# Reshaping a minibinder for a Halomonas diamine N-acetyltransferase

The target was diamine N-acetyltransferase from Halomonas: MKISLEPITKHNWDQVARLKVSDEQRQFVADNAYSIAESLFSEHSVARAICVGGEPVGFIMYESLAYAGKPREFNIYRLMVGRDFQHCGIGRKGMRLTLDALLEQEGARRITVCYVPGNDVASDFYKSLGFREVGVSNAEMVAEIVAETTTDASSSDLHC

The starting minibinder: MSDFFFFRLFGSRRFYHGMSDEEQLEFIDEFFLRLVKKAGVSEDEAEELFKAFEEILKKYDDMDDIIDGLHLASIAFYFKYLDKEEDR

Predicted structure:
């Protein structure tokens, strides 16, 4: 199974926008269309299709904190896999590819994620990817990966 | 407010659900104006987007459906007029 991250283009955006999450959350959360629109008109957000064999099956989105004076810090704040493609490790592989790109190509020194405190499934998922929980901010647990060249705890501003 | 923060707020269901109907329409008007200004398109091209927005407002009664439609129209507009640049 070949997983890739693809930019959002004139050829794939409609397919990505139509990916659906569980019916339980569908009516209360913006679909991918909202996220794609944000990314196209934002200088600081990056959206990618998670593709299997070139076909979009998921979506991941992150922001650079350069606007806050932290050009080496990033927050991954959107991750979804279409309902029909879940439980195949696609989300984990999409996250791994994103982390590798940020650390190796974008020069990231700190990468954060946020989730509901006490969510053991999310906690275990992110810990398995190398994230370490660092505290609660705005009612969300914050977890981080810190690049090996950063050893100063004072750089751990929470963002959610 | 910069376009970055405006577009981020526009997509927040929590933000616009806290608005009155009049405030929501004003927010939609502001979204349109920022998009047209950012795109740098002609008056004819701006009119095309405006008509698409009007059709969405006529088609849907629910604000979530309206906002979703406006996001889709904005993406289509972006790729028609703004993506004439080679790379993103």
């Amino acid at each position: 199974m070949k997983i890739s991250l693809e930019p959002i283009t004139k050829h794939n955006w409609d397919q990505v926008a139509r990916l659906k999450v569980s019916d339980e959350q569908r009516q209360f959360v913006a679909d991918n269309a909202y996220s794609i629109a944000e990314s196209l008109f934002s200088e600081h957000s990056v959206a990618r299709a998670i593709c299997v064999g070139g076909e979009p099956v998921g979506f991941i989105m992150y922001e650079s904190l350069a606007y806050a004076g932290k050009p080496r810090e990033f927050n991954i704040y959107r991750l979804m896999v279409g309902r029909d493609f879940q439980h195949c490790g696609i989300g984990r592989k999409g996250m791994r590819l994103t982390l590798d790109a940020l650390l190796e190509q974008e020069g990231a020194r700190r990468i954060t994620v946020c989730y509901v405190p006490g969510n053991d499934v999310a906690s275990d998922f992110y810990k398995s990817l190398g994230f370490r929980e660092v505290g609660v901010s705005n009612a969300e647990m914050v977890a981080e990966i810190v690049a090996e060249t950063t050893t100063d705890a004072s750089s751990s501003d929470l963002h959610c | 407010m910069s376009d970055f923060f405006f577009f981020r707020l526009f997509g927040s269901r929590r933000f616009y659900h806290g608005m009155s109907d009049e405030e929501q329409l004003e927010f939609i008007d502001e979204f349109f104006l920022r998009l047209v200004k950012k795109a740098g398109v002609s008056e004819d091209e701006a009119e095309e987007l405006f008509k698409a927005f009007e059709e969405i407002l006529k088609k849907y009664d629910d604000m979530d459906d309206i906002i979703d439609g406006l996001h889709l129209a904005s993406i289509a507009f972006y790729f028609k007029y703004l993506d004439k640049e080679e790379d993103r």

Every structure here was computed rather than measured, so read each change in binding as a prediction.

## 1. Positions 35 and 83

The first variant combined p.Leu35Gln and p.Asp83Ile. Leu35, in the binder's first helix, rested against target Phe41, while loop residue Asp83 grazed target Lys10.

Predicted binding was weaker, and the starting design remained the parent sequence. The variant could not be placed reliably on the target, leaving it unclear which replacement mattered.

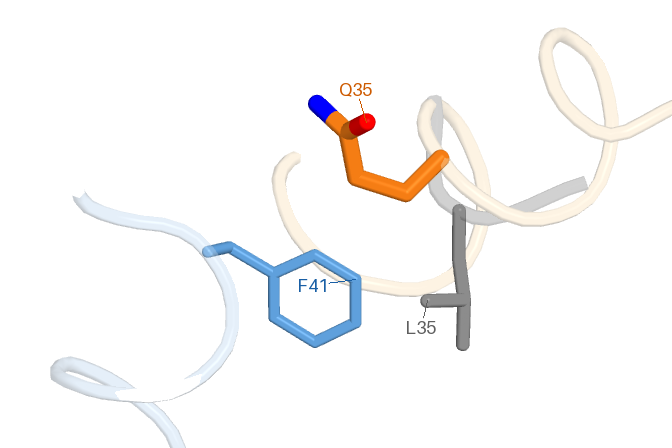
The p.Leu35Gln replacement beside target Phe41, with the old side chain gray, the new one orange and the target blue. Throughout, dashed lines are the polar contacts of just the one model drawn; a bond that most other predictions lack is treated as absent in the text.

## 2. Positions 72 and 79

Next came p.Leu72Ile and p.Phe79Ala, both in the binder's third helix. Leu72 contacted target Ala33, and Phe79 lay against target Thr9, Lys10, Trp13 and Leu40.

The result was a large predicted loss, with no dependable binding geometry. Alanine cannot cover the surface that an aromatic ring does, a plausible cause, although the other replacement may have contributed.

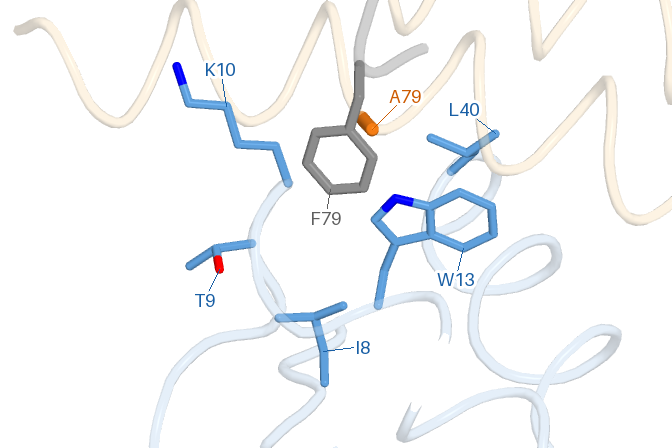
Binder p.Phe79Ala with target Ile8, Thr9, Lys10, Trp13 and Leu40.

## 3. Positions 74 and 78

In the same helix, p.Ser74Val accompanied p.Tyr78Arg. Ser74 only brushed target Phe41, whereas Tyr78 leaned on both Leu40 and Phe41.

This variant was a far poorer predicted binder, and its placement was uncertain. Those hydrophobic target residues probably suited a ring better than a charged arginine.

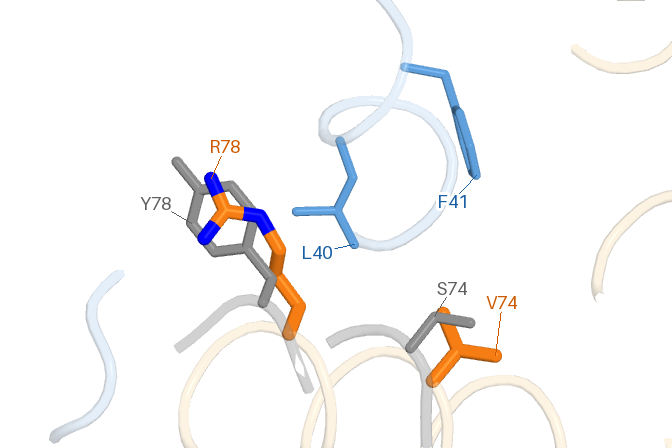
Binder p.Tyr78Arg and p.Ser74Val near target Leu40 and Phe41.

## 4. Positions 8, 13, 72 and 78

This variant carried p.Arg8Val, p.Arg13Gln, p.Leu72Phe and p.Tyr78Asp. Binder loop residue Arg8 made a backbone hydrogen bond to target Tyr34 and a salt bridge to Glu63. Arg13 skimmed target Asp31, Leu72 met target Ala33, and Tyr78 covered target Leu40 and Phe41.

Predicted binding was much weaker, and no trustworthy complex emerged. A charge at position 78 was again a suspect, though one of several.

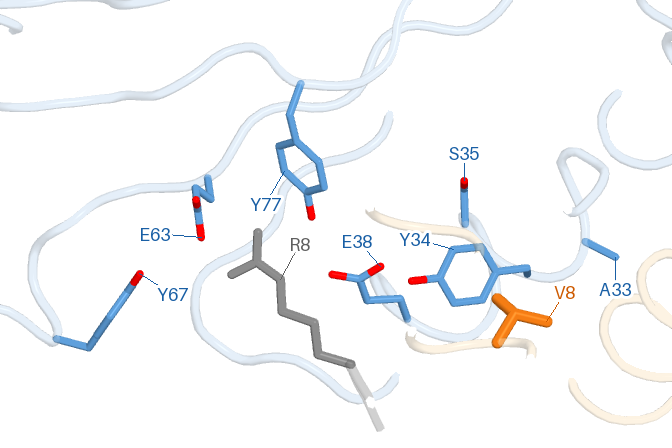
Binder p.Arg8Val, overlaid on the parent's pose, near target Tyr34, Glu38 and Glu63.

## 5. Positions 7, 8, 13 and 76

The replacements were p.Phe7Met, p.Arg8Gln, p.Arg13Tyr and p.Ala76Leu. Binder Phe7 and Ala76 touched target Phe41 and Trp13, respectively. Arg8 engaged target Tyr34 and Glu63, and Arg13 just reached target Asp31.

A predicted loss followed. Leucine might have crowded target Trp13, but the modelled arrangement was too uncertain to identify a cause.

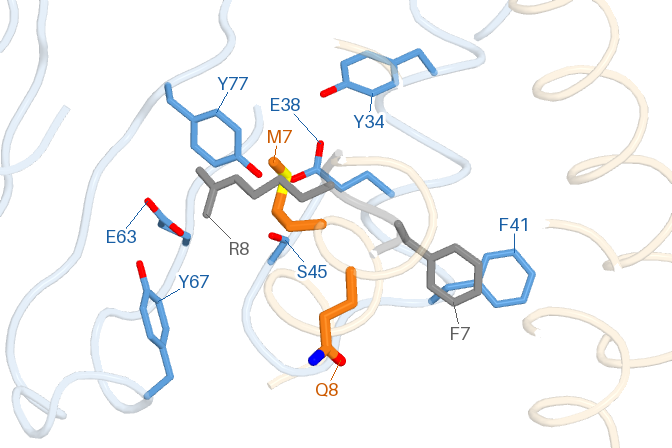
Binder p.Arg8Gln and p.Phe7Met, overlaid on the parent's pose, with target Tyr34, Phe41 and Glu63.

## 6. Positions 7 and 79

Two binder rings changed through p.Phe7Arg and p.Phe79His. The first had contacted target Phe41, the second the target patch around Trp13 and Leu40.

The pair made a much poorer predicted binder without a reliable pose. Both replacements put polar groups where hydrophobic contacts had been, which may explain the loss.

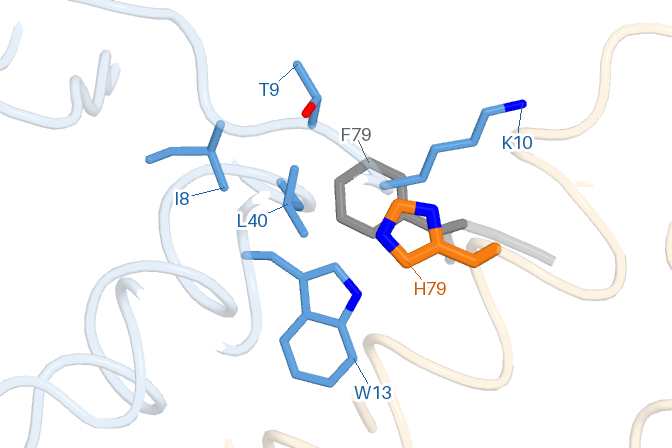
Binder p.Phe79His, overlaid on the parent's pose, among target Thr9, Lys10, Trp13 and Leu40.

## 7. Positions 75 and 79

Here p.Ile75Trp joined p.Phe79Ile. Binder Ile75 nestled among target Trp13, Ala33, Ile36, Ala37 and Leu40. Phe79, one helical turn along, also touched target Trp13 and Leu40.

The predicted loss was large, and the new contacts were unresolved. Tryptophan may have overfilled one site while isoleucine underfilled the other.

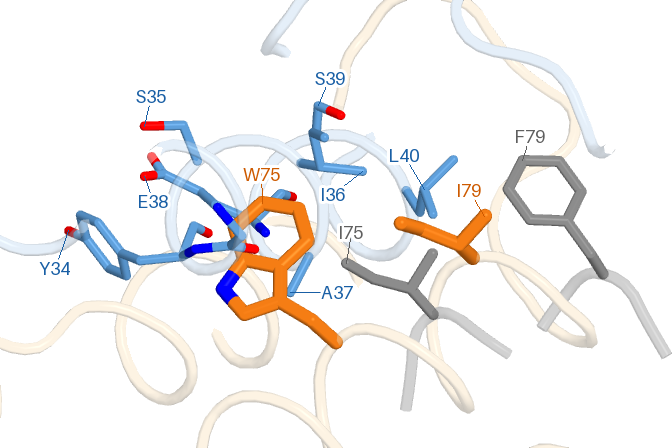
Binder p.Ile75Trp and p.Phe79Ile, overlaid on the parent's pose, along target Ala33 through Leu40.

## 8. Positions 11, 13, 75 and 83

This variant combined p.Gly11Gln, p.Arg13Gln, p.Ile75Leu and p.Asp83Glu. Binder Ile75 occupied its hydrophobic site, while Gly11, Arg13 and Asp83 lightly touched target Tyr34, Asp31 and Lys10, respectively.

Predicted binding was weaker, so the starting design was still the parent sequence. Leucine branches differently from isoleucine and may have fitted less well, but without a credible pose the loop replacements could not be excluded.

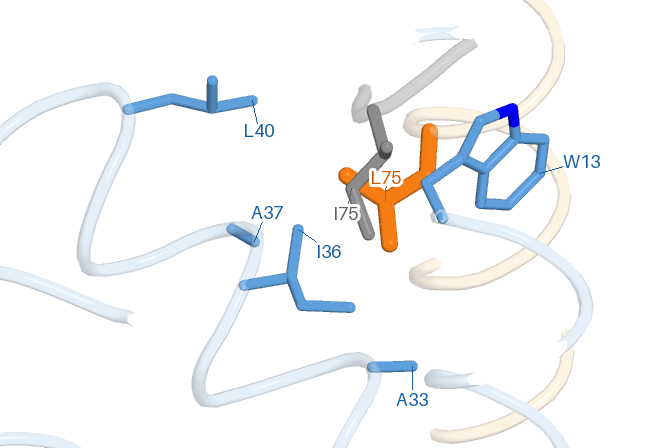
Binder p.Ile75Leu among target Trp13, Ala33, Ile36, Ala37 and Leu40.

## 9. Position 68

The single replacement p.Asp68His changed a third-helix aspartate that sat close to target Asp31.

It gave a predicted gain and entered the parent sequence. His68 rested against target Asp31 and hydrogen-bonded to it. The binder shifted, and its Arg8 lost the bonds to target Tyr34 and Glu63 in this model. Exchanging repulsion between negative charges for a hydrogen bond apparently outweighed that cost.

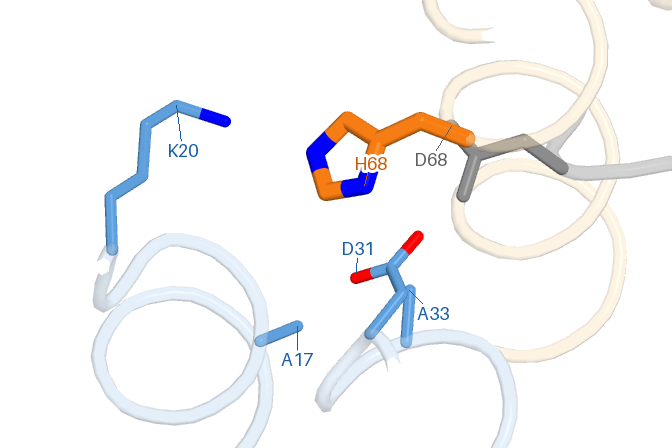
Binder p.Asp68His with target Ala17, Lys20, Asp31 and Ala33.

## 10. Positions 72 and 74

The His68 parent received p.Leu72Arg and p.Ser74Ile. Leu72 lay against target Ala33, and Ser74 had no consistent partner.

Predicted binding was stronger, and both replacements were carried forward. Arg72 lay along target Trp13 and formed a salt bridge with Asp14, despite the target's nearby Arg18. Ile74 reached target Phe41, and the shifted pose brought His68 against target Ala33. Charge pairing, added hydrophobic contact or both could have helped.

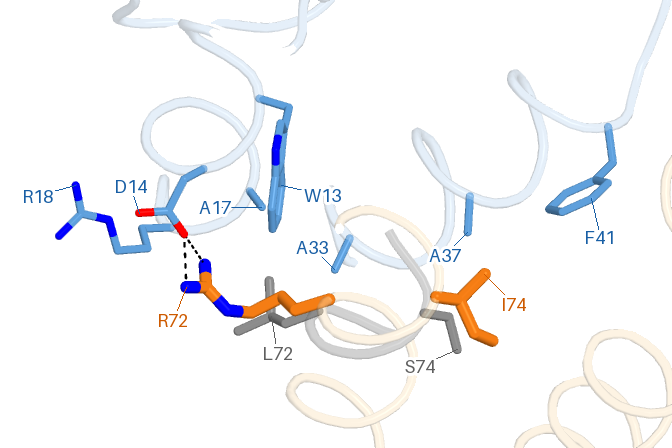
Binder p.Leu72Arg and p.Ser74Ile with target Trp13, Asp14, Arg18 and Phe41.

## 11. Positions 14, 15, 72 and 75

The next set was p.Arg14Asn, p.Phe15Tyr, p.Arg72Thr and p.Ile75Trp. Binder Arg14 and Phe15 lacked stable target contacts. Arg72 engaged target Trp13 and Asp14, and Ile75 still filled its hydrophobic site.

This was a far poorer predicted binder, with no convincing placement. Threonine could not preserve the salt bridge, and tryptophan at 75 may again have been too bulky.

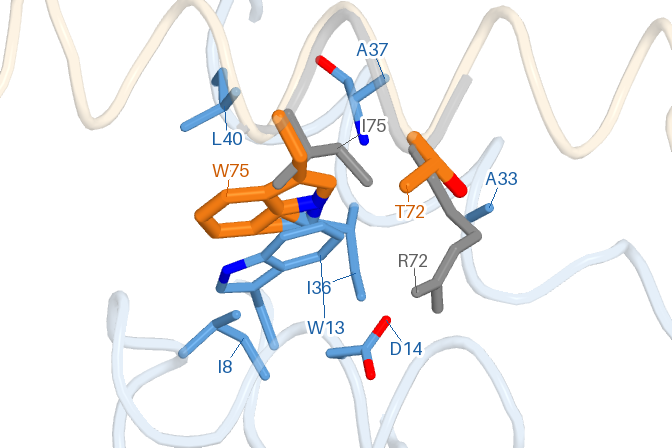
Binder p.Ile75Trp and p.Arg72Thr near target Trp13, Asp14, Ile36 and Leu40.

## 12. Position 35

On its own, p.Leu35Phe enlarged a binder side chain that touched target Phe41.

Predicted binding was essentially unchanged, and the parent sequence kept leucine. Phe35 met the same partner in a shifted pose, suggesting that a ring offered nothing extra.

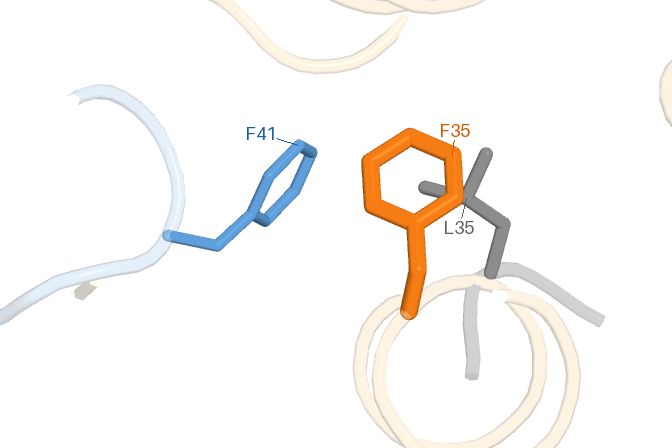
Binder p.Leu35Phe beside target Phe41.

## 13. Positions 8, 9, 13 and 35

This variant carried p.Arg8Gln, p.Leu9Arg, p.Arg13Tyr and p.Leu35Asn. In the current parent, Arg8 again paired with target Glu63, Leu9 had no regular partner, Arg13 grazed target Glu140, and Leu35 touched target Phe41.

It was a comparable predicted binder and was not retained. After a shift, Gln8 only brushed target Glu63 and Arg78, Arg9 lay against target Glu140, Tyr13 skimmed target Gln27, and Asn35 still met target Phe41. Neither the Arg8 salt bridge nor a hydrophobic residue at 35 seemed essential, although opposing effects may have cancelled.

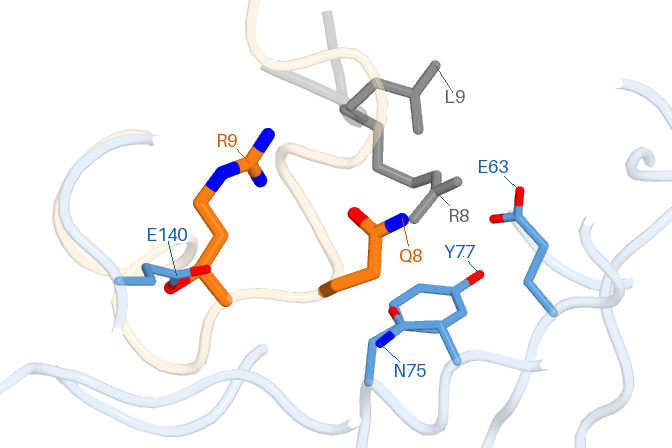
Binder p.Arg8Gln and p.Leu9Arg near target Glu63 and Glu140, with the parent overlaid on the new pose.

## 14. Position 76

With p.Ala76Ser, a small binder residue facing target Trp13 acquired a hydroxyl group.

There was no clear predicted gain or loss, so alanine stayed. Ser76 preserved the contact, and binder Tyr16 reached target Ala30 as the pose moved. Serine was probably small enough to fit.

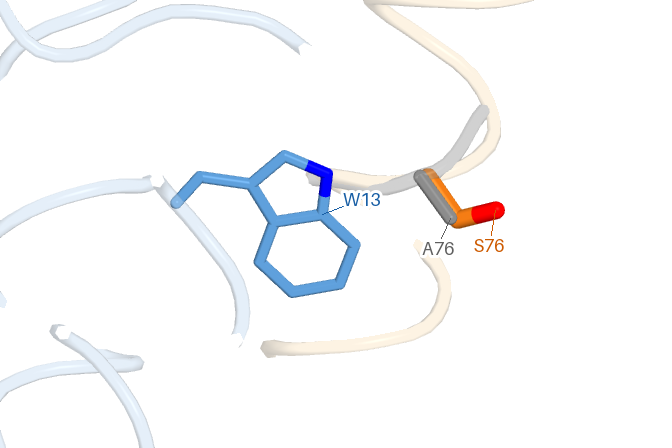
Binder p.Ala76Ser against target Trp13.

## 15. Positions 21, 23, 71 and 72

The replacements were p.Asp21Tyr, p.Glu23Arg, p.His71Leu and p.Arg72Lys. Binder Asp21 and Glu23 had no lasting target contacts. His71 touched target Ala33, Tyr34 and Ala37, while Arg72 engaged target Trp13 and Asp14.

This better predicted binder became the parent sequence. Leu71 contacted target Ala33 and Tyr34, Lys72 kept arginine's partners, and Tyr21 and Arg23 found none. In the shifted pose, binder Phe15 gained target Tyr34 while His68 left target Ala33. Leucine may have suited that largely nonpolar patch better, but its effect was not isolated.

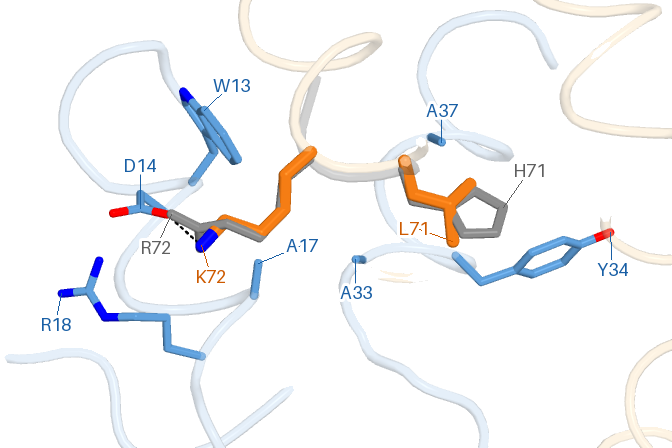
Binder p.Arg72Lys and p.His71Leu with target Trp13, Asp14, Ala33 and Tyr34.

## 16. Position 3

The replacement p.Asp3Leu altered a binder loop residue with no persistent target contact.

Predicted binding stayed about level, and the parent sequence was kept. Leu3 found no partner either. As the pose moved, binder His17 met target Phe28, binder Arg34 hydrogen-bonded to the backbone of target Phe41, and binder Phe15 lost target Tyr34, changes that may have offset each other.

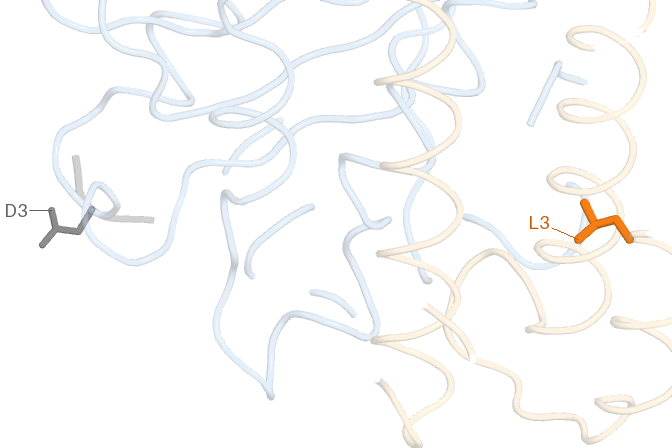
Binder p.Asp3Leu, with the parent overlaid on the new pose.

## What the predictions favor

The best design was variant 15, a far better predicted binder than the start. It carried p.Asp21Tyr, p.Glu23Arg, p.Asp68His, p.His71Leu, p.Leu72Lys and p.Ser74Ile.

Its sequence: MSDFFFFRLFGSRRFYHGMSYERQLEFIDEFFLRLVKKAGVSEDEAEELFKAFEEILKKYDDMDDIIHGLLKAIIAFYFKYLDKEEDR

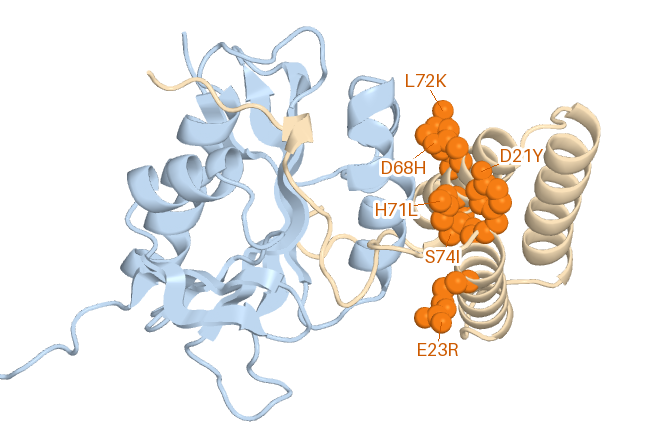
The final complex, with the target pale blue, the binder pale orange and side chains that differ from the start as orange spheres.

The binder's third helix carried most of the modelled interface, though Ile74 was no longer among its contacts. In support, binder Phe15, Met19 and Phe27 gathered around target Tyr34, and binder Phe31 and Leu35 met target Phe41. Binder Gly11 hydrogen-bonded to the target backbone at Phe28, and Tyr16 did so at Arg26 and Val29. Binder Asp64 formed a salt bridge with target Arg26.

The predictions favored a hydrophobic center facing target Trp13 and the helix from Ala33 to Leu40: isoleucine at binder position 75, aromatic rings at 78 and 79, a small residue at 76 and possibly leucine at 71. Beside it, they favored a hydrogen-bonding partner for target Asp31 at 68, the only gain traced to a single replacement, and a long, positive side chain at 72 to reach target Asp14. Position 35 appeared more forgiving.

The clearest thing to avoid was a negative charge facing target Asp31. Variants with several replacements also argued against tryptophan at 75, a charge at 78, and smaller or more polar substitutes for Phe79.